# Editing a minibinder against an archaeal ADP-ribose pyrophosphatase

The binder covers a hydrophobic stretch of the N-terminal helix of an archaeal ADP-ribose pyrophosphatase, along with nearby loops and several acidic side chains.

Target sequence: MSHSLMNLFFKLIKQKYVSVGVPVIIQNSKGEILLGKRNMNMPTYPGFWGLPGGMPEYGEKIENTAIREVKEELDIDIKIIKKSKNVYENLPDKKCKFHSVDVPFYGKIVRGIAKPKDETKEVKWFKPSEIRNMELAYAHKEVLKGEGLI

Starting binder, 73 residues: MTPLEKEFDGAVGDFARDARRRGMSDQDIIAYLRFFVNLYRSAGASDEILRAFYTVTKKRFGRAIADDVFAPR

A model of the two together, with the target as the first chain:
């Protein structure tokens, strides 16, 4: 896949860009963690499992980012339980050329059953032991480790 | 086309050729382009930049896809 749109973005911004990421941790009563699989055509981390979430829009509170992104990707409504006291970084590499600072939120499902939607091809509950043996998108594995969940 | 539209026409055109080659569905095309529209918006891209991106997306993929890609979230 061509990188022309990514290259144009950096050309037009005219400087290095650091974004905010809002990954959302959702657990069930068994302690399993909800992950989504990115479709194979995504510009970054195609086919990788990861936490649902994304970047805030300009003027959007990041709690609302968490709720909006989960609804868009997994078709469920959540309420926010808490914001993590930690932040994590996704540094640029061959899979993603931009730097983000990630602020995780914990969410609880209040309506719906998670289904893949938009860029998400598959959704699944994972045991912590399963996640320890996986590679995740962005810095999501570091998020789960840092939060003491894997 | 404006100089900015020419830049986008090159980049979006490359993607359109790749999407055709790969047999991408409209949904996958929309998801791909939305990633970049969201990236531009998050970075505070000017209305001029977003308008050029929209105009070229509409040219290359049609109004229905462009309107979906650029819909407010």
């Amino acid at each position: 896949m061509s990188h022309s749109l990514m290259n144009l973005f950096f050309k037009l911004i005219k400087q290095k860009y650091v974004s905010v990421g809002v990954p959302v941790i959702i657990q069930n009563s068994k302690g399993e963690i909800l992950l989504g699989k990115r479709n194979m055509n995504m510009p970054t981390y195609p086919g990788f499992w990861g936490l649902p979430g994304g970047m805030p829009e300009y003027g959007e509170k990041i709690e609302n980012t968490a709720i909006r992104e989960v609804k868009e990707e997994l078709d469920i409504d959540i309420k926010i339980i808490k914001k993590s006291k930690n932040v994590y970084e996704n540094l640029p590499d061959k899979k993603c050329k931009f730097h983000s600072v990630d602020v995780p939120f914990y969410g609880k499902i209040v309506r719906g059953i998670a289904k893949p939607k938009d860029e998400t091809k598959e959704v699944k509950w994972f045991k912590p032991s399963e996640i320890r043996n996986m590679e995740l998108a962005y810095a999501h594995k570091e998020v789960l480790k840092g939060e003491g969940l894997i | 086309m404006t100089p900015l539209e020419k830049e986008f026409d090159g980049a979006v055109g490359d993607f359109a050729r790749d999407a055709r080659r790969r047999g991408m569905s409209d949904q996958d095309i929309i998801a791909y382009l939305r990633f970049f529209v969201n990236l531009y918006r998050s970075a505070g891209a000017s209305d001029e930049i977003l308008r050029a991106f929209y105009t070229v997306t509409k040219k290359r993929f049609g109004r229905a896809i462009a309107d979906d890609v650029f819909a407010p979230r």

Binder helix 1 lies along target Met1, Ser4, Leu5, Leu8 and Leu12. Helix 2 runs from target Asp118 and Glu119, past Pro43, to Phe9 and Tyr17. Every structure here is a prediction, and every binding outcome is computed rather than measured. Each design edits the current lead, initially the starting binder, and is compared with it.

Design 1. F35V reduces predicted binding. Binder Phe35, in helix 2, rests against target Met42, Pro43, Thr44 and Phe98, whereas valine reaches only Pro43. The smaller side chain probably cannot span the gap between these loops.

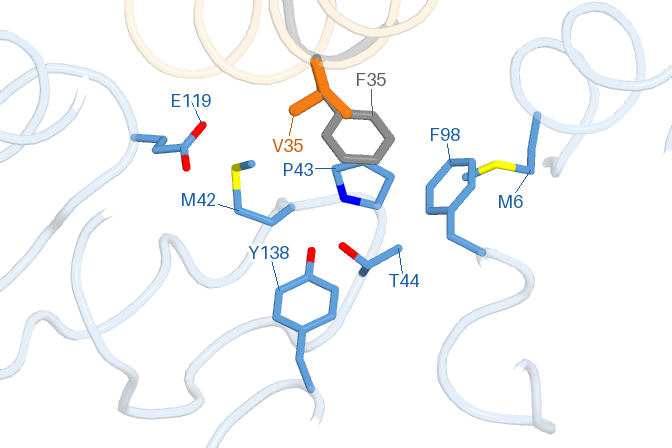
F35V beside target Met42, Pro43, Thr44 and Phe98, with the old side chain gray, the new one orange and target residues blue. The close-ups each come from a single predicted structure, whose polar contacts are dashed; some don't hold up in repeat predictions, and the text doesn't count them.

Design 2. With F36A, predicted binding is greatly reduced. Binder Phe36, in helix 2, sits against target Leu5, Met6 and Pro43, and the alanine variant cannot be placed reliably on the target. Removing the ring likely takes away a central hydrophobic anchor.

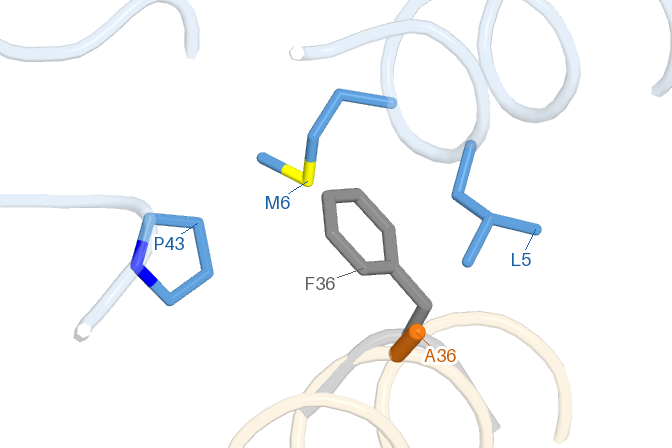
F36A with target Leu5, Met6 and Pro43.

Design 3. Y40F leaves predicted binding essentially unchanged. Without its hydroxyl, this helix 2 residue loses a hydrogen bond to the backbone of target Phe9, but the ring still meets Phe9 and Leu12 and adds Ile13. The bond seems dispensable, or is offset by the extra packing. The edit is not kept.

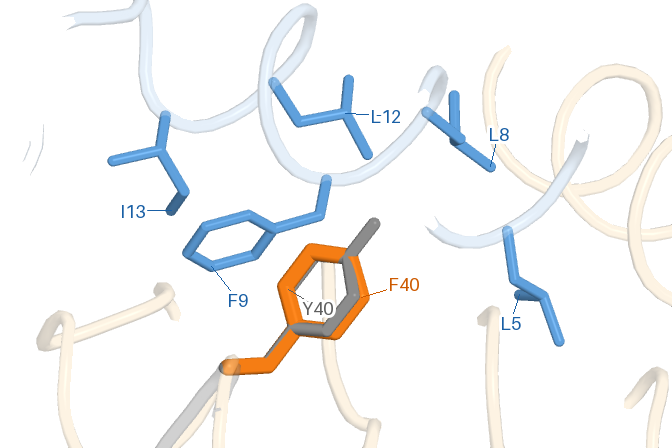
Y40F near target Phe9, Leu12 and Ile13.

Design 4. Predicted binding is reduced by F8S+R22A+S42Q. In helix 1, Ser8 hardly reaches target Leu8 and Leu12, which phenylalanine covered, and Ala22 gives up arginine's packing with target Met1 and hydrogen bond to Asn41. In helix 2, Gln42 trades hydrogen bonding with target Tyr17 for contact with Met55. Any of these losses could contribute.

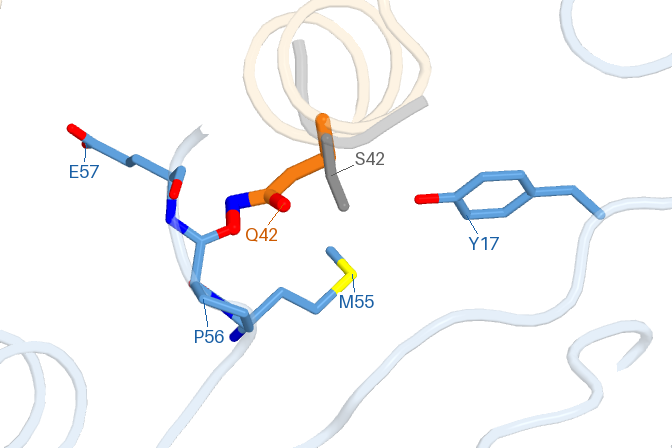
S42Q among target Tyr17, Met55, Pro56 and Glu57.

Design 5. E7W+D18V+A43N sharply reduces predicted binding. In the current lead, binder Glu7 forms a salt bridge with target Lys11, Asp18 hydrogen-bonds to the backbone of target Ser2, and Ala43 nestles against target Phe9, Ile13 and Tyr17. The variant has no dependable bound arrangement. Losing those polar links, or setting an amide in a hydrophobic patch, may be responsible.

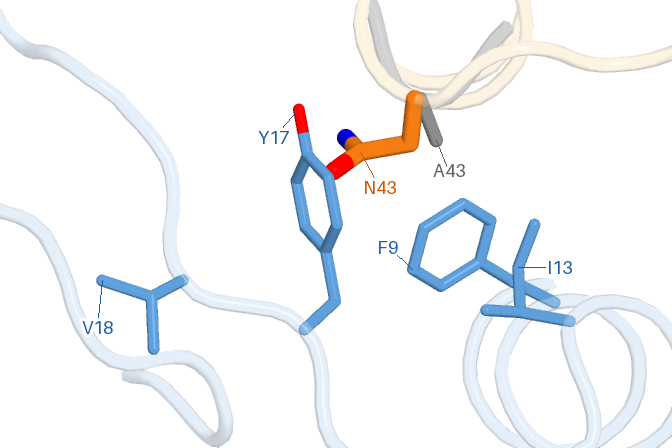
A43N, overlaid on the earlier design's pose, with target Phe9, Ile13 and Tyr17.

Design 6. For E7A+F8K+A43P, predicted binding is greatly reduced. The modelled complex is too uncertain to read contacts from, but chemistry suggests causes. Binder Ala7 cannot form the salt bridge with target Lys11, Lys8 brings a charge toward target Leu8 and Leu12, and Pro43 may distort helix 2.

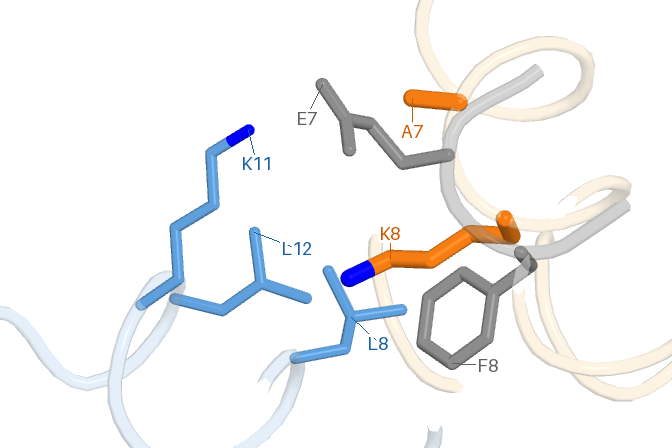
F8K and E7A, laid onto the earlier design's pose, near target Leu8, Lys11 and Leu12.

Design 7. A43F improves predicted binding. Binder Phe43 keeps alanine's packing with target Phe9, Ile13 and Tyr17 and extends to Met55. Fuller coverage of this hydrophobic patch apparently outweighs the loss of hydrogen bonds from the binder backbone to target Tyr17. This design becomes the current lead.

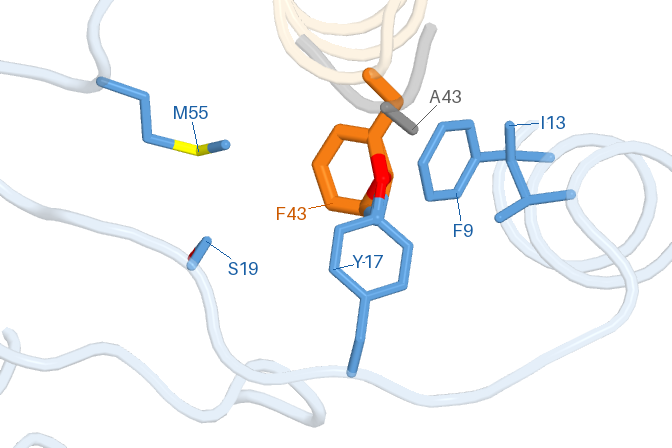
A43F with target Phe9, Ile13, Tyr17 and Met55.

Design 8. D14E+Y32E+F35Y brings a large reduction in predicted binding. Binder Tyr32, in helix 2, lies against target Met1, Leu5, Asn41, Met42 and Pro43; glutamate keeps only Met1 and adds a hydrogen bond to the Ser2 backbone. Binder Tyr35 holds target Pro43 but loses Met42 and Phe98, while Glu14 drops a hydrogen bond to target Ser4. Thinner aromatic packing is a plausible cause, though no edit is isolated.

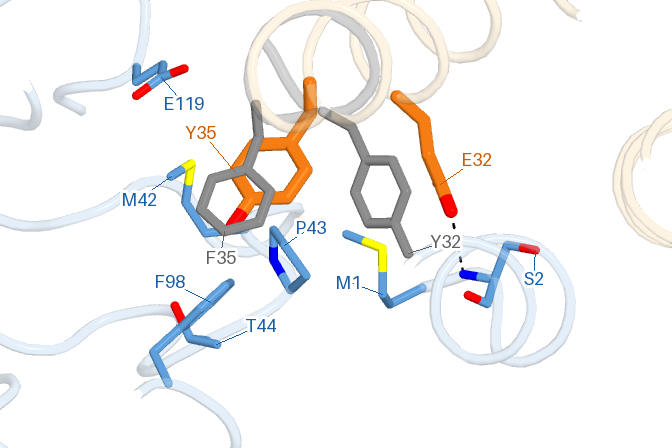
Y32E and F35Y beside target Met1, Ser2, Met42, Pro43 and Phe98.

Design 9. Predicted binding is about the same with L39I. This helix 2 residue still touches target Phe9 and Phe98, though no longer Met55, which suggests that either hydrophobic isomer fits. The current lead keeps leucine.

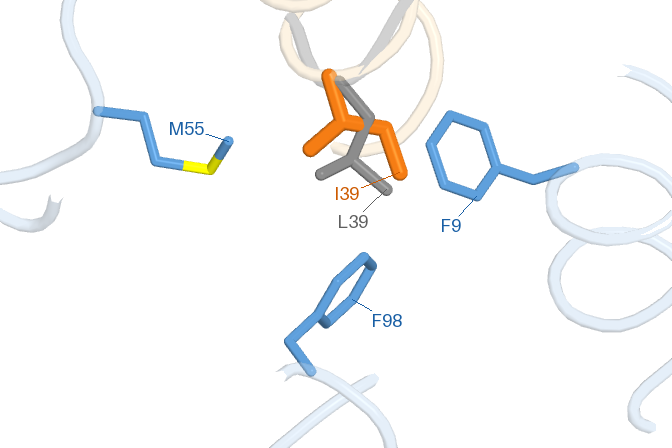
L39I with target Phe9, Met55 and Phe98.

Design 10. With D18E+L39I+Y40S, predicted binding is improved. Binder Glu18 stays against target Met1 but loses aspartate's hydrogen bonds to Ser2, whose backbone now bonds to binder Tyr32. Binder Ile39 retains leucine's partners, and Ser40 only grazes target Phe9, giving up tyrosine's packing and hydrogen bond. These contacts do not readily explain the gain. All three edits pass into the current lead.

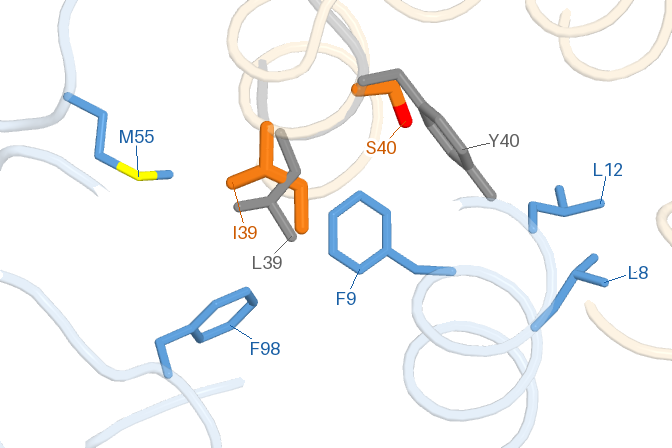
L39I and Y40S near target Phe9, Leu12, Met55 and Phe98.

Design 11. F43A makes no appreciable difference to predicted binding. Alanine keeps target Phe9, Ile13 and Tyr17 but loses Ser19 and Met55. Meanwhile, binder Ile39 and Ser42 gain contacts with target Tyr17, which may compensate. The ring's benefit in design 7 thus seems to depend on its surroundings. Phe43 stays in the current lead.

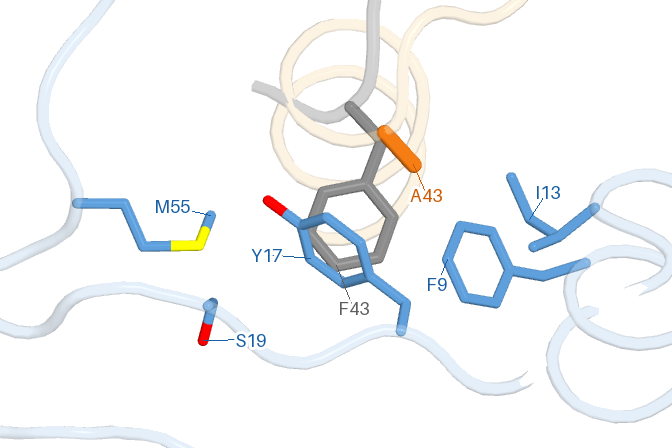
F43A among target Phe9, Ile13, Tyr17, Ser19 and Met55.

Design 12. A11T+L33Y+S40M strongly reduces predicted binding. Binder Ala11 fits against target Ser4, Leu5 and Leu8, while binder Leu33 and Ser40 scarcely reach the target. All three replacements are larger, and no trustworthy placement emerges. Crowding is possible, especially where threonine meets the target helix, but the cause is unresolved.

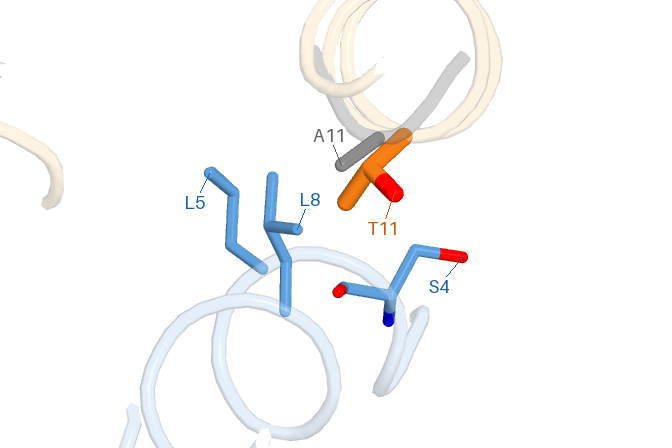
A11T, superimposed on the earlier design's pose, with target Ser4, Leu5 and Leu8.

Design 13. Predicted binding is much reduced with R22Q+S40Y+F43K. Binder Gln22 keeps the hydrogen bond to target Asn41 but loses Met1, and Tyr40 regains packing with target Phe9 and Leu12. Binder Lys43 retains target Phe9 and Tyr17 but loses Ile13, Ser19 and Met55. A charge in that hydrophobic patch may be costly, although the other edits could share the blame.

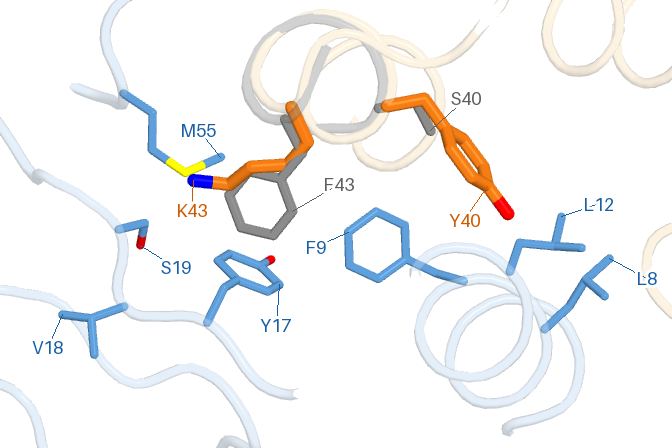
F43K and S40Y beside target Phe9, Leu12, Tyr17 and Met55.

Design 14. M24F+A31S+R34E leaves predicted binding greatly reduced. In the binder loop, Phe24 touches target Met1 and Asn41, as methionine did. In helix 2, Ser31 loses most of alanine's contact with target Glu119. Binder Glu34 replaces a salt bridge to target Asp118 with a negative charge near Glu119, so repulsion probably contributes.

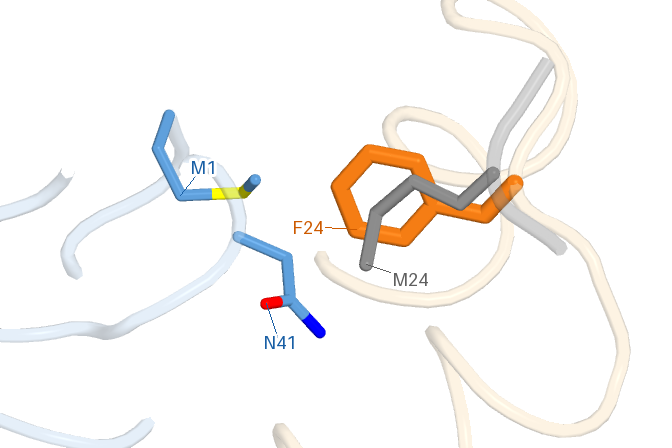
M24F with target Met1 and Asn41.

Design 15. After M24K+A31V+I39V, predicted binding is steeply reduced. The binder's position becomes uncertain, so the new contacts are unknown. Lysine adds charge where methionine met target Met1, Val31 adds bulk near target Glu119, and Val39 shortens the side chain facing target Phe9, Met55 and Phe98. Each could disturb the fit.

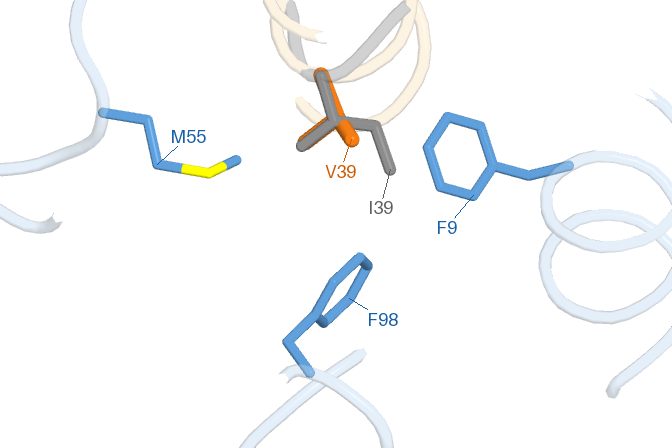
I39V, placed on the earlier design's pose, near target Phe9, Met55 and Phe98.

Design 16. K6Q+N38R+F43A yields improved predicted binding. Binder Asn38, in helix 2, has no lasting target contact, whereas arginine forms a salt bridge with target Asp118. Binder position 6 makes no stable contact before or after. Ala43 again gives up target Ser19 and Met55, as binder Ser42 gains a hydrogen bond to target Tyr17. Since F43A alone is neutral, the salt bridge is the likeliest explanation, though N38R is not tested separately. This design becomes the current lead.

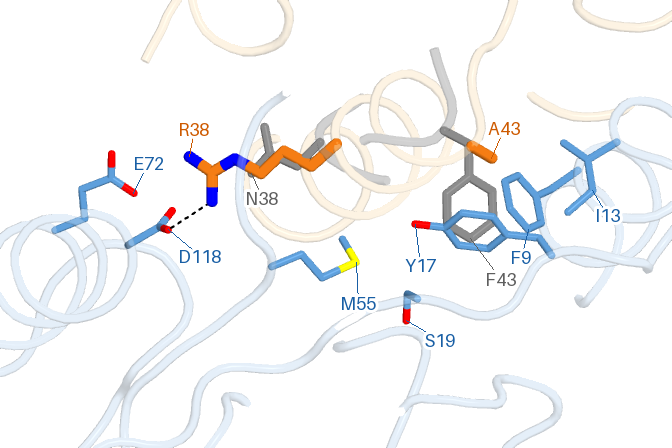
F43A and N38R with target Phe9, Ile13, Tyr17, Glu72 and Asp118.

Design 16 is the best overall, carrying K6Q+D18E+N38R+L39I+Y40S relative to the start. Its predicted binding is greatly improved over the starting binder's, and its interface is modelled with confidence.

Final sequence: MTPLEQEFDGAVGDFAREARRRGMSDQDIIAYLRFFVRISRSAGASDEILRAFYTVTKKRFGRAIADDVFAPR

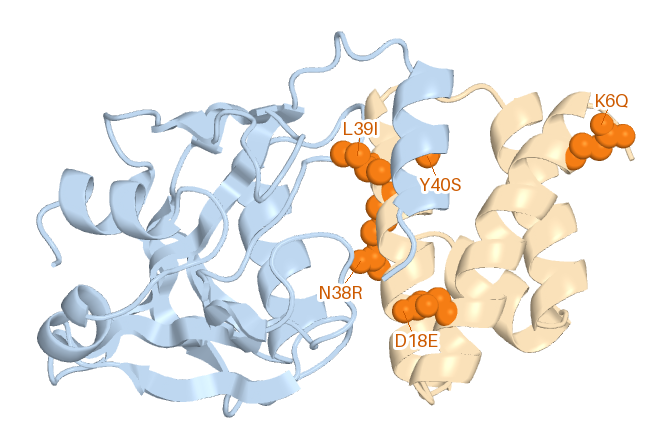
The whole final complex, with the target pale blue, the binder pale orange and side chains that differ from the start as orange spheres.

The predictions favor an aromatic center on binder helix 2: Phe35 against target Met42, Pro43 and Phe98, and Phe36 against target Leu5, Met6 and Pro43. Shrinking either alone reduces predicted binding. Combined edits suggest, less firmly, keeping binder Phe8 on target Leu8 and Leu12, Tyr32 across target Met1 and Pro43, and small alanines at binder positions 11 and 31.

Around target Phe9, the models accept leucine or isoleucine at binder position 39 and alanine or phenylalanine at 43, with the ring helping in only one background. Position 40 need not be aromatic. Facing target Asp118, they favor positive charge, supplied by binder Arg34 and Arg38. The choices to avoid, each seen only alongside other edits, are an acid at binder position 32 or 34, serine or lysine at 8, and asparagine, lysine or proline at 43.